# An antibody Fv against the carrier domain of surfactin synthase subunit 2

Target, the carrier domain of Bacillus subtilis surfactin synthase subunit 2: APETALEESLCRIWQKTLGIEAIGIDDNFFDLGGHSLKGMMLIANIQAELEKSVPLKALFEQPTVRQLAAYMEASA

Starting Fv: VH: EVQLVQSGAEVKKPGESLKISCQAFGYTFTNYVIEWIRQMPGQGLEWIGLILFQNSLTNYNENFKGQATLSADKSSSTAYLQWSSLKASDTAMYFCARTEILVSDDELFEYWGQGTMVTVSS VL: DVVMTQTPLSLPVTPGEPASISCTSGQSLTYKRNKGMLHWYLQKPGQSPKLLIYKISNRASGVPDRFSGSGSGTDFTLKISRVEAEDVGVYFCSQRLLLPQTFGQGTKLEIK

This is the structural model for those sequences.
């Protein structure tokens, strides 16, 4: 379950991008059906909805909601 | 149905810049990438990078950062590849390709342009 | 970068005989709900590459059923059950699970 407002927002964006109804914050993006092109869409949706720029490489290296949220908080 | 038409062949000298275009015709789905791939004579394929067409978000092959620049003009459905300071080793056929990004992964729609031959010679 | 290695690089074939091309990736391309973004392309002489097989085993539109793809993990195979003269060209495998997209070196199929 998401523990922060950022994690809640990322879960919603993940669900929208992957077309899935349920995710855990420790689920791996690639295990959920993600790949580089959906990753580009995810990054675009984060920019559009949260006004934050996240490099795609960060998603590849931090492929869970928890991990990516931590990355984004550390980069602020 | 969807066709990608690239600009014509170019002959360049070392140090010159390049700008080639890739214009889409036909049905247009809004969530797609345009990728650029080059092929040196008699060689394999090298991925240059991609641009997510609607918001111009890019990702580049590290080998070509600082040389290649991708852009898009939504009003004309055209993507551009710019290359600064060409070298003889940049002589290649340059292709654009379009891949639609669908929520469902059951199908893949991918279209290729005809290629643009770029010759760089002194 | 995910290295893609094809074998053989040159494949002379008598018409009507089967052909097989191997592609090995430097890391696994398959996940639980992700069957892998492993694709095969055919580039006929003088043409752009054309998608032949996508996601390991799915034939692109208009591709004859004599072409089949299989594999998992790091090892993938393209098979042609009976080679025809129109099959001449260079075959590339490619992955797009991660960026940069990467390609095998190509396999030149020729009629001998």
């Amino acid at each position: 379950a998401p523990e922060t407002a950022l994690e809640e927002s990322l879960c919603r964006i993940w669900q929208k991008t992957l077309g899935i109804e349920a995710i855990g914050i420790d689920d791996n993006f690639f295990d959920l059906g993600g790949h580089s092109l959906k990753g580009m869409m995810l990054i675009a949706n984060i920019q559009a909805e949260l006004e934050k720029s996240v490099p795609l490489k960060a998603l590849f290296e931090q492929p869970t909601v928890r991990q990516l949220a931590a990355y984004m908080e550390a980069s602020a | 149905e969807v066709q990608l038409v690239q600009s014509g062949a170019e002959v360049k000298k070392p140090g010159e810049s390049l700008k080639i275009s890739c214009q889409a015709f036909g049905y247009t789905f809004t969530n797609y990438v345009i990728e650029w791939i080059r092929q040196m004579p008699g060689q394999g394929l090298e991925w240059i990078g991609l641009i997510l067409f609607q918001n111009s978000l890019t990702n580049y092959n590290e080998n070509f950062k600082g040389q290649a620049t991708l852009s898009a003009d939504k009003s004309s459905s055209t993507a551009y590849l710019q290359w600064s300071s060409l070298k003889a080793s940049d002589t290649a056929m340059y292709f654009c390709a379009r891949t639609e990004i669908l929520v469902s992964d059951d199908e893949l729609f991918e279209y290729w342009g005809q290629g643009t031959m770029v010759t760089v010679s002194s | 970068d995910v290295v893609m290695t094809q074998t053989p690089l040159s494949l002379p074939v008598t018409p009507g005989e089967p052909a097989s091309i191997s592609c090995t990736s430097g890391q696994s391309l398959t996940y639980k709900r992700n069957k892998g973004m492993l694709h095969w392309y055919l580039q006929k002489p003088g043409q752009s590459p054309k998608l032949l097989i996508y996601k390991i085993s799915n034939r692109a539109s208009g591709v004859p059923d004599r072409f089949s793809g299989s594999g998992s993990g790091t090892d993938f195979t393209l098979k042609i059950s009976r080679v025809e003269a129109e099959d001449v060209g260079v075959y590339f495998c490619s992955q797009r699970l991660l960026l940069p997209q990467t390609f095998g070196q190509g396999t030149k199929l020729e009629i001998k």

## The site

The site combined a mostly nonpolar helical face of the target (S36, L37, K38, M40, M41, I43 and A44) with the preceding stretch from F30 to H35 and a patch at L56 and F60. In the starting design, the heavy chain covered the helical face, while the light chain met F30 to L37 and the patch.

Binder residues are labelled heavy or light, and all others belong to the target. Numbering runs sequentially along each chain and follows no antibody scheme. All structures and binding changes were computed, and none was measured.

## Heavy chain on the helical face

Step 1 tested heavy V33G. Of the starting design and this variant, the better predicted binder was the starting design, by a wide margin. The valine in CDR-H1 had rested against target L37, which glycine could not reach. Heavy L52 also lost M41, heavy L57 lost I43, and heavy V103 lost its backbone hydrogen bond to K38. The valine probably helped seat the whole heavy chain on the helix.

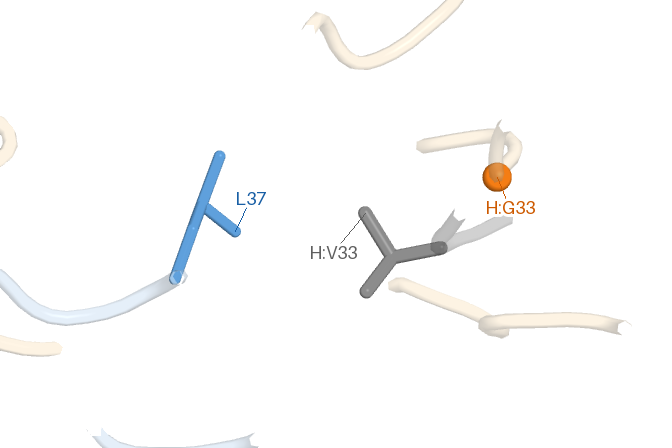
Heavy V33G beside target L37, with the old side chain gray, the new one orange and target residues blue. Dashes in these pictures mark polar contacts in a single prediction; the text goes by what most predictions agree on, which may be fewer bonds.

In step 2, heavy L57M produced about the same predicted binding as the starting design and was not kept. Methionine covered target M40, I43 and A44 just as leucine had, suggesting that this CDR-H2 position could take either nonpolar shape.

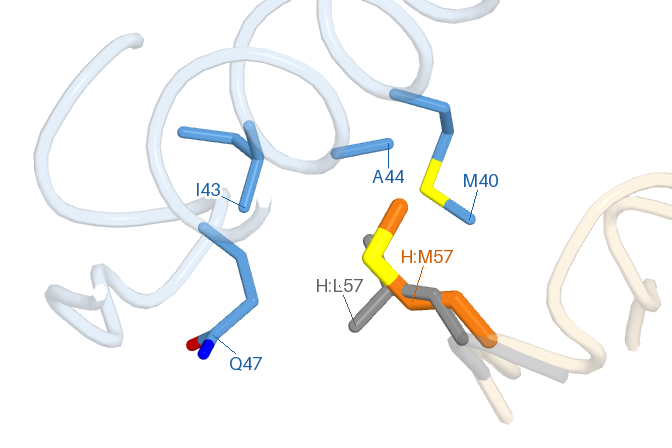
Heavy L57M with target M40, I43, A44 and Q47.

## Light chain loops and their heavy chain partners

Step 3 introduced light R33Q, whose modelled effect on binding was essentially null, and it was dropped. The CDR-L1 arginine had lain against target L32 and shared a backbone-to-backbone hydrogen bond with D31. Glutamine only grazed D31, so those contacts apparently contributed little.

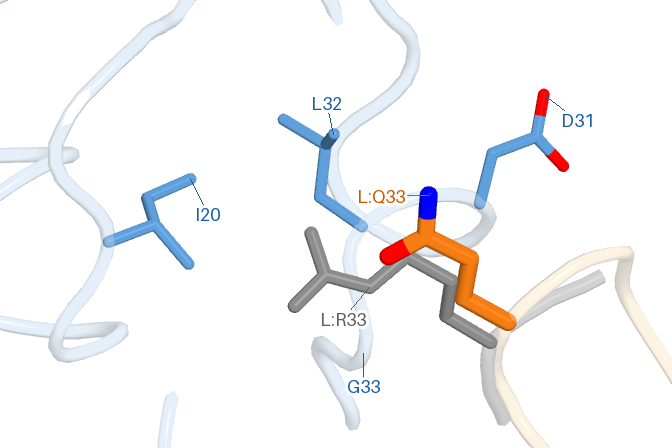
Light R33Q with target D31, L32 and G33.

With heavy L57R, heavy D105G and light L99Y in step 4, predicted recognition of the target deteriorated sharply. The variant could not be placed reliably, so its contacts were unknown. The substitutions put a charge where heavy L57 had met a nonpolar surface, removed the carboxylate that bonded to target H35 and K38, and enlarged the residue facing S36 and L56. Any of these could have been responsible.

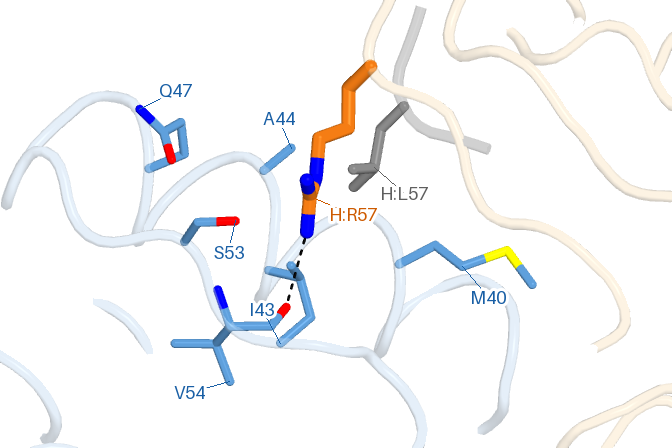
Heavy L57R with target M40, I43, A44 and Q47.

Step 5 paired light Y31Q with light N34E. The better predicted binder was again the starting design. Glutamine traded the tyrosine's packing against target F30 and D31 for hydrogen bonds to the backbone of F30 and G34. Glutamate stayed against G33 but lacked the asparagine's bond to the G34 backbone, which a carboxylate cannot donate. Light L98 lost F30, while light L99 gained F60. Poorer cover of F30, or a negative charge near target D31, may have outweighed the new bonds.

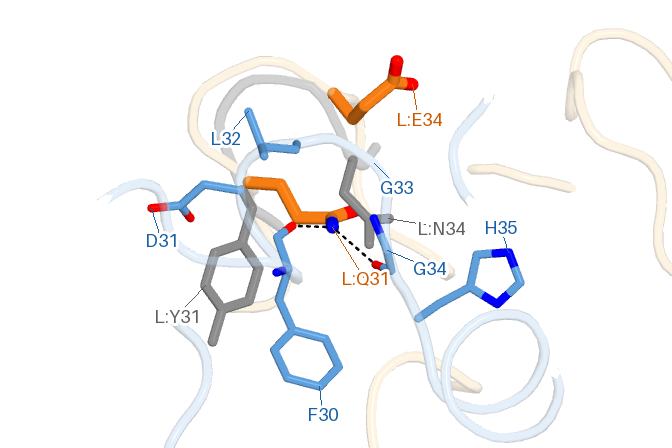
Light Y31Q and N34E along the target stretch from F30 to H35.

In step 6, light Y31I and light L99W produced looser predicted binding than the starting design. Isoleucine scarcely reached target F30 and D31, and tryptophan met F60 instead of S36 and L56. Light K32 gained a salt bridge to D31, but this evidently did not make up for the losses, which could not be divided between the substitutions.

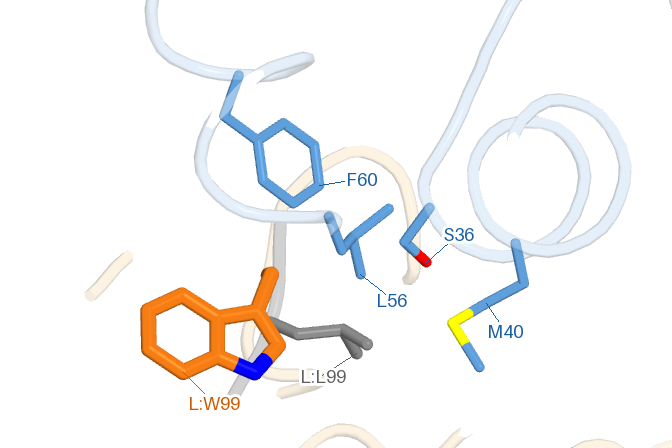
Light L99W with target S36, M40, L56 and F60.

Step 7 made light R96D in CDR-L3. Its computed effect on binding was favorable, and the variant became the best design so far. Aspartate kept the backbone hydrogen bond to target S36 and gave up the arginine's packing against L37, so the contacts did not explain the gain. One possibility was that a negative charge better suited the start of this helix, where backbone amides and K38 would tend to make the surroundings positive.

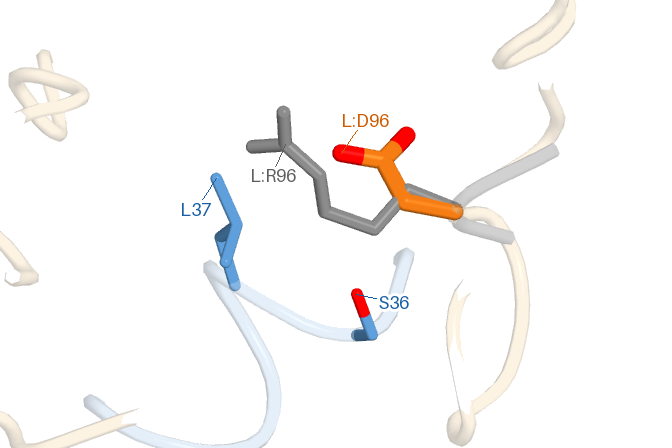
Light R96D with target S36 and L37.

## The CDR3 loops and CDR-H2

With heavy S104N and heavy L108R added in step 8, predicted recognition improved, and both were carried forward. Neither CDR-H3 position held a lasting target contact before or after, and heavy L102 lost a backbone hydrogen bond to target K38. The contacts offered no explanation, though an indirect effect on the loop's shape was conceivable.

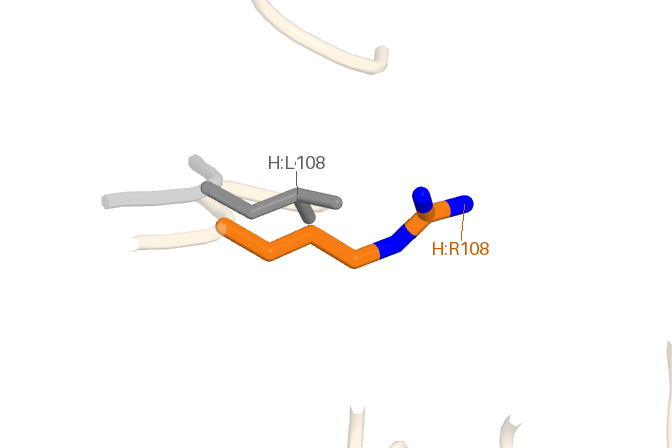
Heavy L108R, with no target residue close enough to be drawn.

Step 9 combined light D96T, L97F and L99E. Of this variant and the best design so far, the latter was much the better predicted binder. Threonine and phenylalanine kept their backbone bonds to target S36, and phenylalanine still met F30 and H35. Glutamate lay against S36, L56 and F60, a largely nonpolar setting for a charge. Elsewhere, heavy I101 lost L37 and light Y31 lost F30 and D31, suggesting that the altered loop had unsettled both chains.

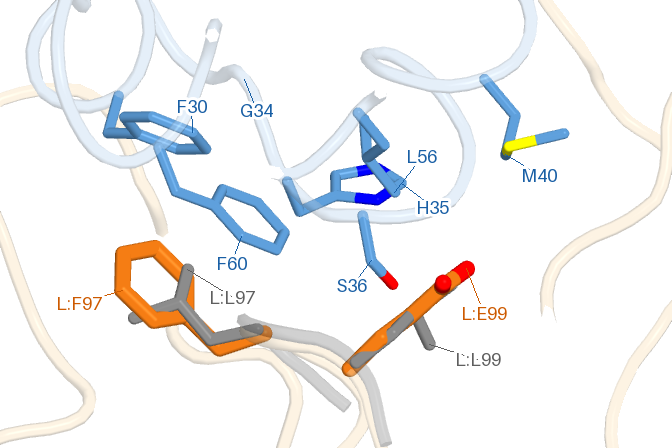
Light L97F and L99E with target F30, H35, S36, L56 and F60.

In step 10, heavy T30P, N55H and L102P produced tighter predicted binding, and all three entered the best design so far. Histidine in CDR-H2 lay against target M41 and A44, where asparagine had only brushed A44. Heavy P102 made a backbone hydrogen bond to K38, although heavy D105 lost its salt bridge to that lysine. Heavy position 30 stayed clear of the target. Fuller cover of the helix and stiffer loops were both plausible causes, but no substitution was tested alone.

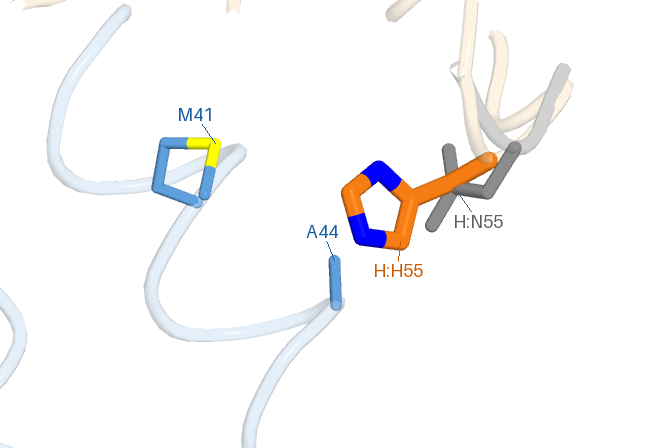
Heavy N55H with target M41 and A44.

Step 11 tried heavy L50I, with no appreciable effect on modelled binding, and leucine was retained. Both isomers sat against target M40, although heavy L57 lost A44 in the variant. Nonpolar bulk seemed to matter more here than the position of the branch.

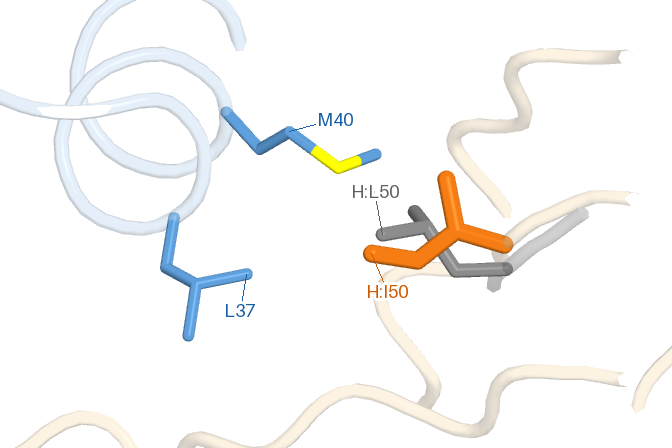
Heavy L50I with target L37 and M40.

When light D96S was made in step 12, predicted recognition deteriorated, so aspartate stayed. Serine preserved the backbone hydrogen bond to target S36, leaving no contact change to account for the loss. Aspartate had now outperformed both arginine and serine, and threonine had appeared in an unfavorable combination. This supported the inference that the negative charge itself helped, beyond the removal of arginine.

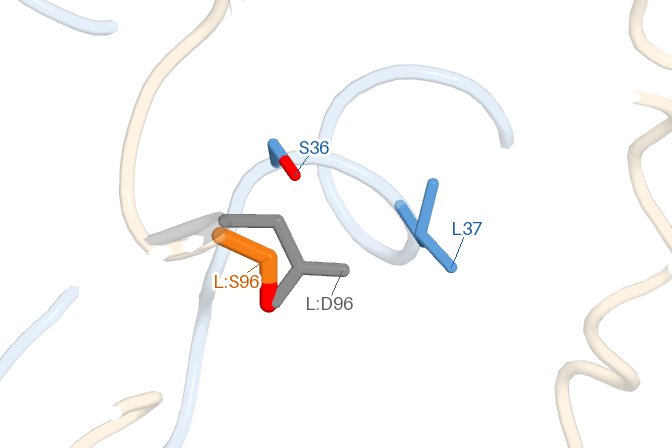
Light D96S with target S36 and L37.

## Around target F30 and M41

Step 13 tested light Y31F. Neither the variant nor the best design so far was clearly the better predicted binder, and tyrosine remained. Phenylalanine lay against target F30 and D31 in the same way, so the hydroxyl appeared dispensable.

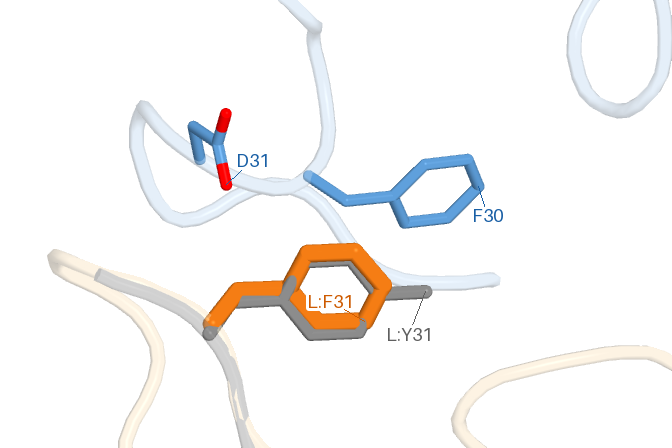
Light Y31F with target F30 and D31.

In step 14, heavy V103L with light L97S and L99F produced far looser predicted binding. Heavy L103 lost the backbone bond to target K38. Light S97 gave up F30, H35 and the bond to S36, and only skimmed F60, while light F99 moved onto L56, K57 and F60. Heavy N59 and E62 found new contacts at L56 and K57, but heavy P102, light Y31 and light D96 lost theirs with K38, D31 and S36, respectively. The Fv seemed to have slid toward L56 at the expense of its hold on the start of the helix.

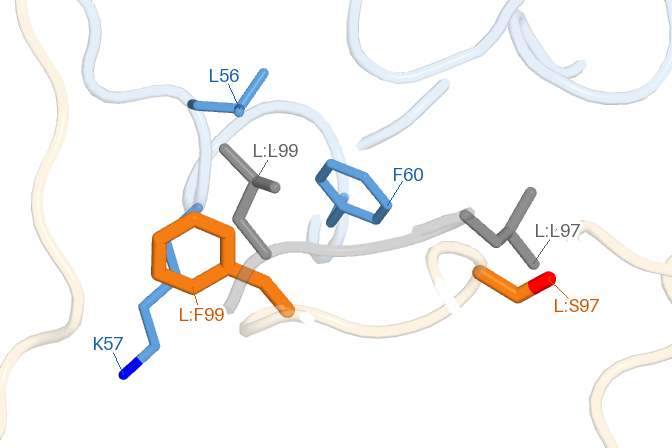
Light L99F and L97S with target L56, K57 and F60, the old binder laid onto the new pose.

Step 15 brought in heavy P102R with light Y31R and K32R. The net computed effect on binding was roughly null, and none was kept. Heavy R102 lost the backbone bond to target K38, while heavy D105 regained its salt bridge there. Light R31 still covered F30, and light R32 met D31 as lysine had. Light L99 gained F60, but heavy L57 lost M40 and light L97 lost F30. Gains and losses may have cancelled, and the result suggested that a long, flat-ended arginine could stand in for a ring at light position 31.

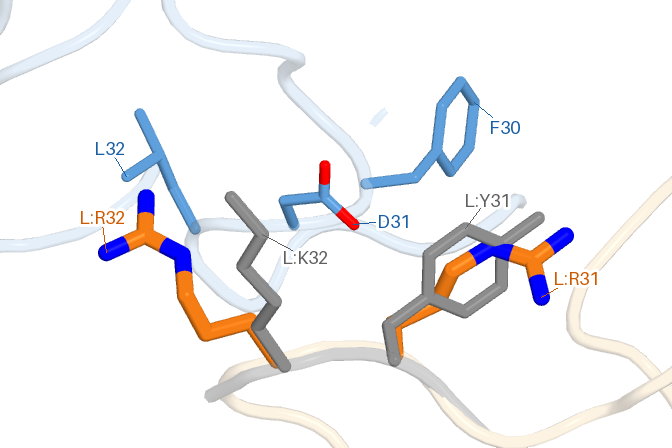
Light Y31R and K32R with target F30, D31 and L32.

With heavy N31H, light M37Y and light L98M in step 16, predicted recognition deteriorated greatly. Each new residue kept its predecessor's partners: target M41 for heavy H31, H35 for light Y37, and F30 and F60 for light M98. The contacts therefore did not explain the drop. Crowding by the new rings or a poorer fit of methionine were possibilities.

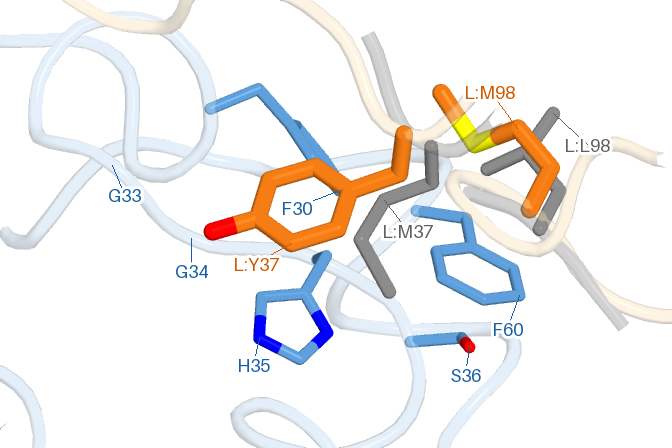
Light L98M and M37Y with target F30, H35 and F60.

Step 17 tested heavy L52F. The best design so far remained the better predicted binder. Phenylalanine kept target M40 and M41 and also reached A44, so the loss came despite wider contact. A rigid ring may have fitted between the methionines less comfortably than leucine.

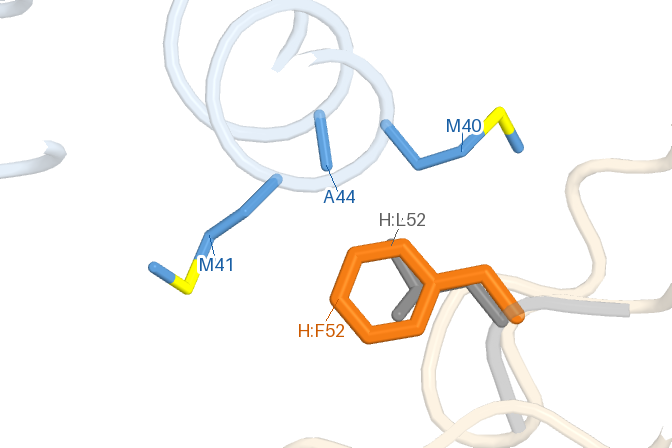
Heavy L52F with target M40, M41 and A44.

## The resulting design

The best design overall came from step 10 and carried heavy T30P, N55H, L102P, S104N and L108R, plus light R96D. Its interface was modelled with confidence, and its predicted binding was far better than that of the start.

Final Fv: VH: EVQLVQSGAEVKKPGESLKISCQAFGYTFPNYVIEWIRQMPGQGLEWIGLILFQHSLTNYNENFKGQATLSADKSSSTAYLQWSSLKASDTAMYFCARTEIPVNDDERFEYWGQGTMVTVSS VL: DVVMTQTPLSLPVTPGEPASISCTSGQSLTYKRNKGMLHWYLQKPGQSPKLLIYKISNRASGVPDRFSGSGSGTDFTLKISRVEAEDVGVYFCSQDLLLPQTFGQGTKLEIK

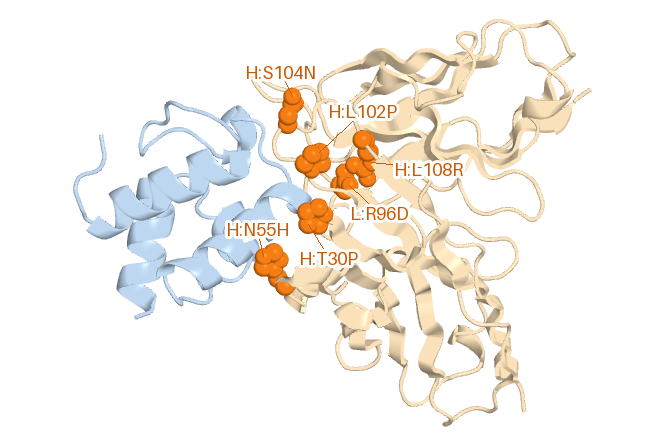
The whole final complex, with the target pale blue, the binder pale orange and side chains that differ from the start as orange spheres.

## What the target wants from a binder

On the helical face, the predictions favored moderately sized nonpolar side chains: heavy V33 against target L37, with heavy I101 also covering it, and heavy L50, L52 and L57 around M40. Isoleucine was tolerated at heavy 50 and methionine at heavy 57. Heavy H55 and P102 belonged to a favorable combination, with the histidine covering M41 and A44.

At the start of the helix, the predictions favored aspartate at light 96. The best design also retained backbone hydrogen bonds from light D96 and L97 to target S36 and from heavy P102 and V103 to K38, along with the bond from heavy D105 to H35. Near target F30, tyrosine or phenylalanine served at light 31, as did arginine in one combination.

The clearest substitutions to avoid were glycine at heavy 33, phenylalanine at heavy 52, and serine or arginine in place of light D96. Every variant that replaced a leucine at light 97 to 99 also had weaker predicted binding, although each carried other substitutions, so keeping those leucines against F30, L56 and F60 was the safer choice.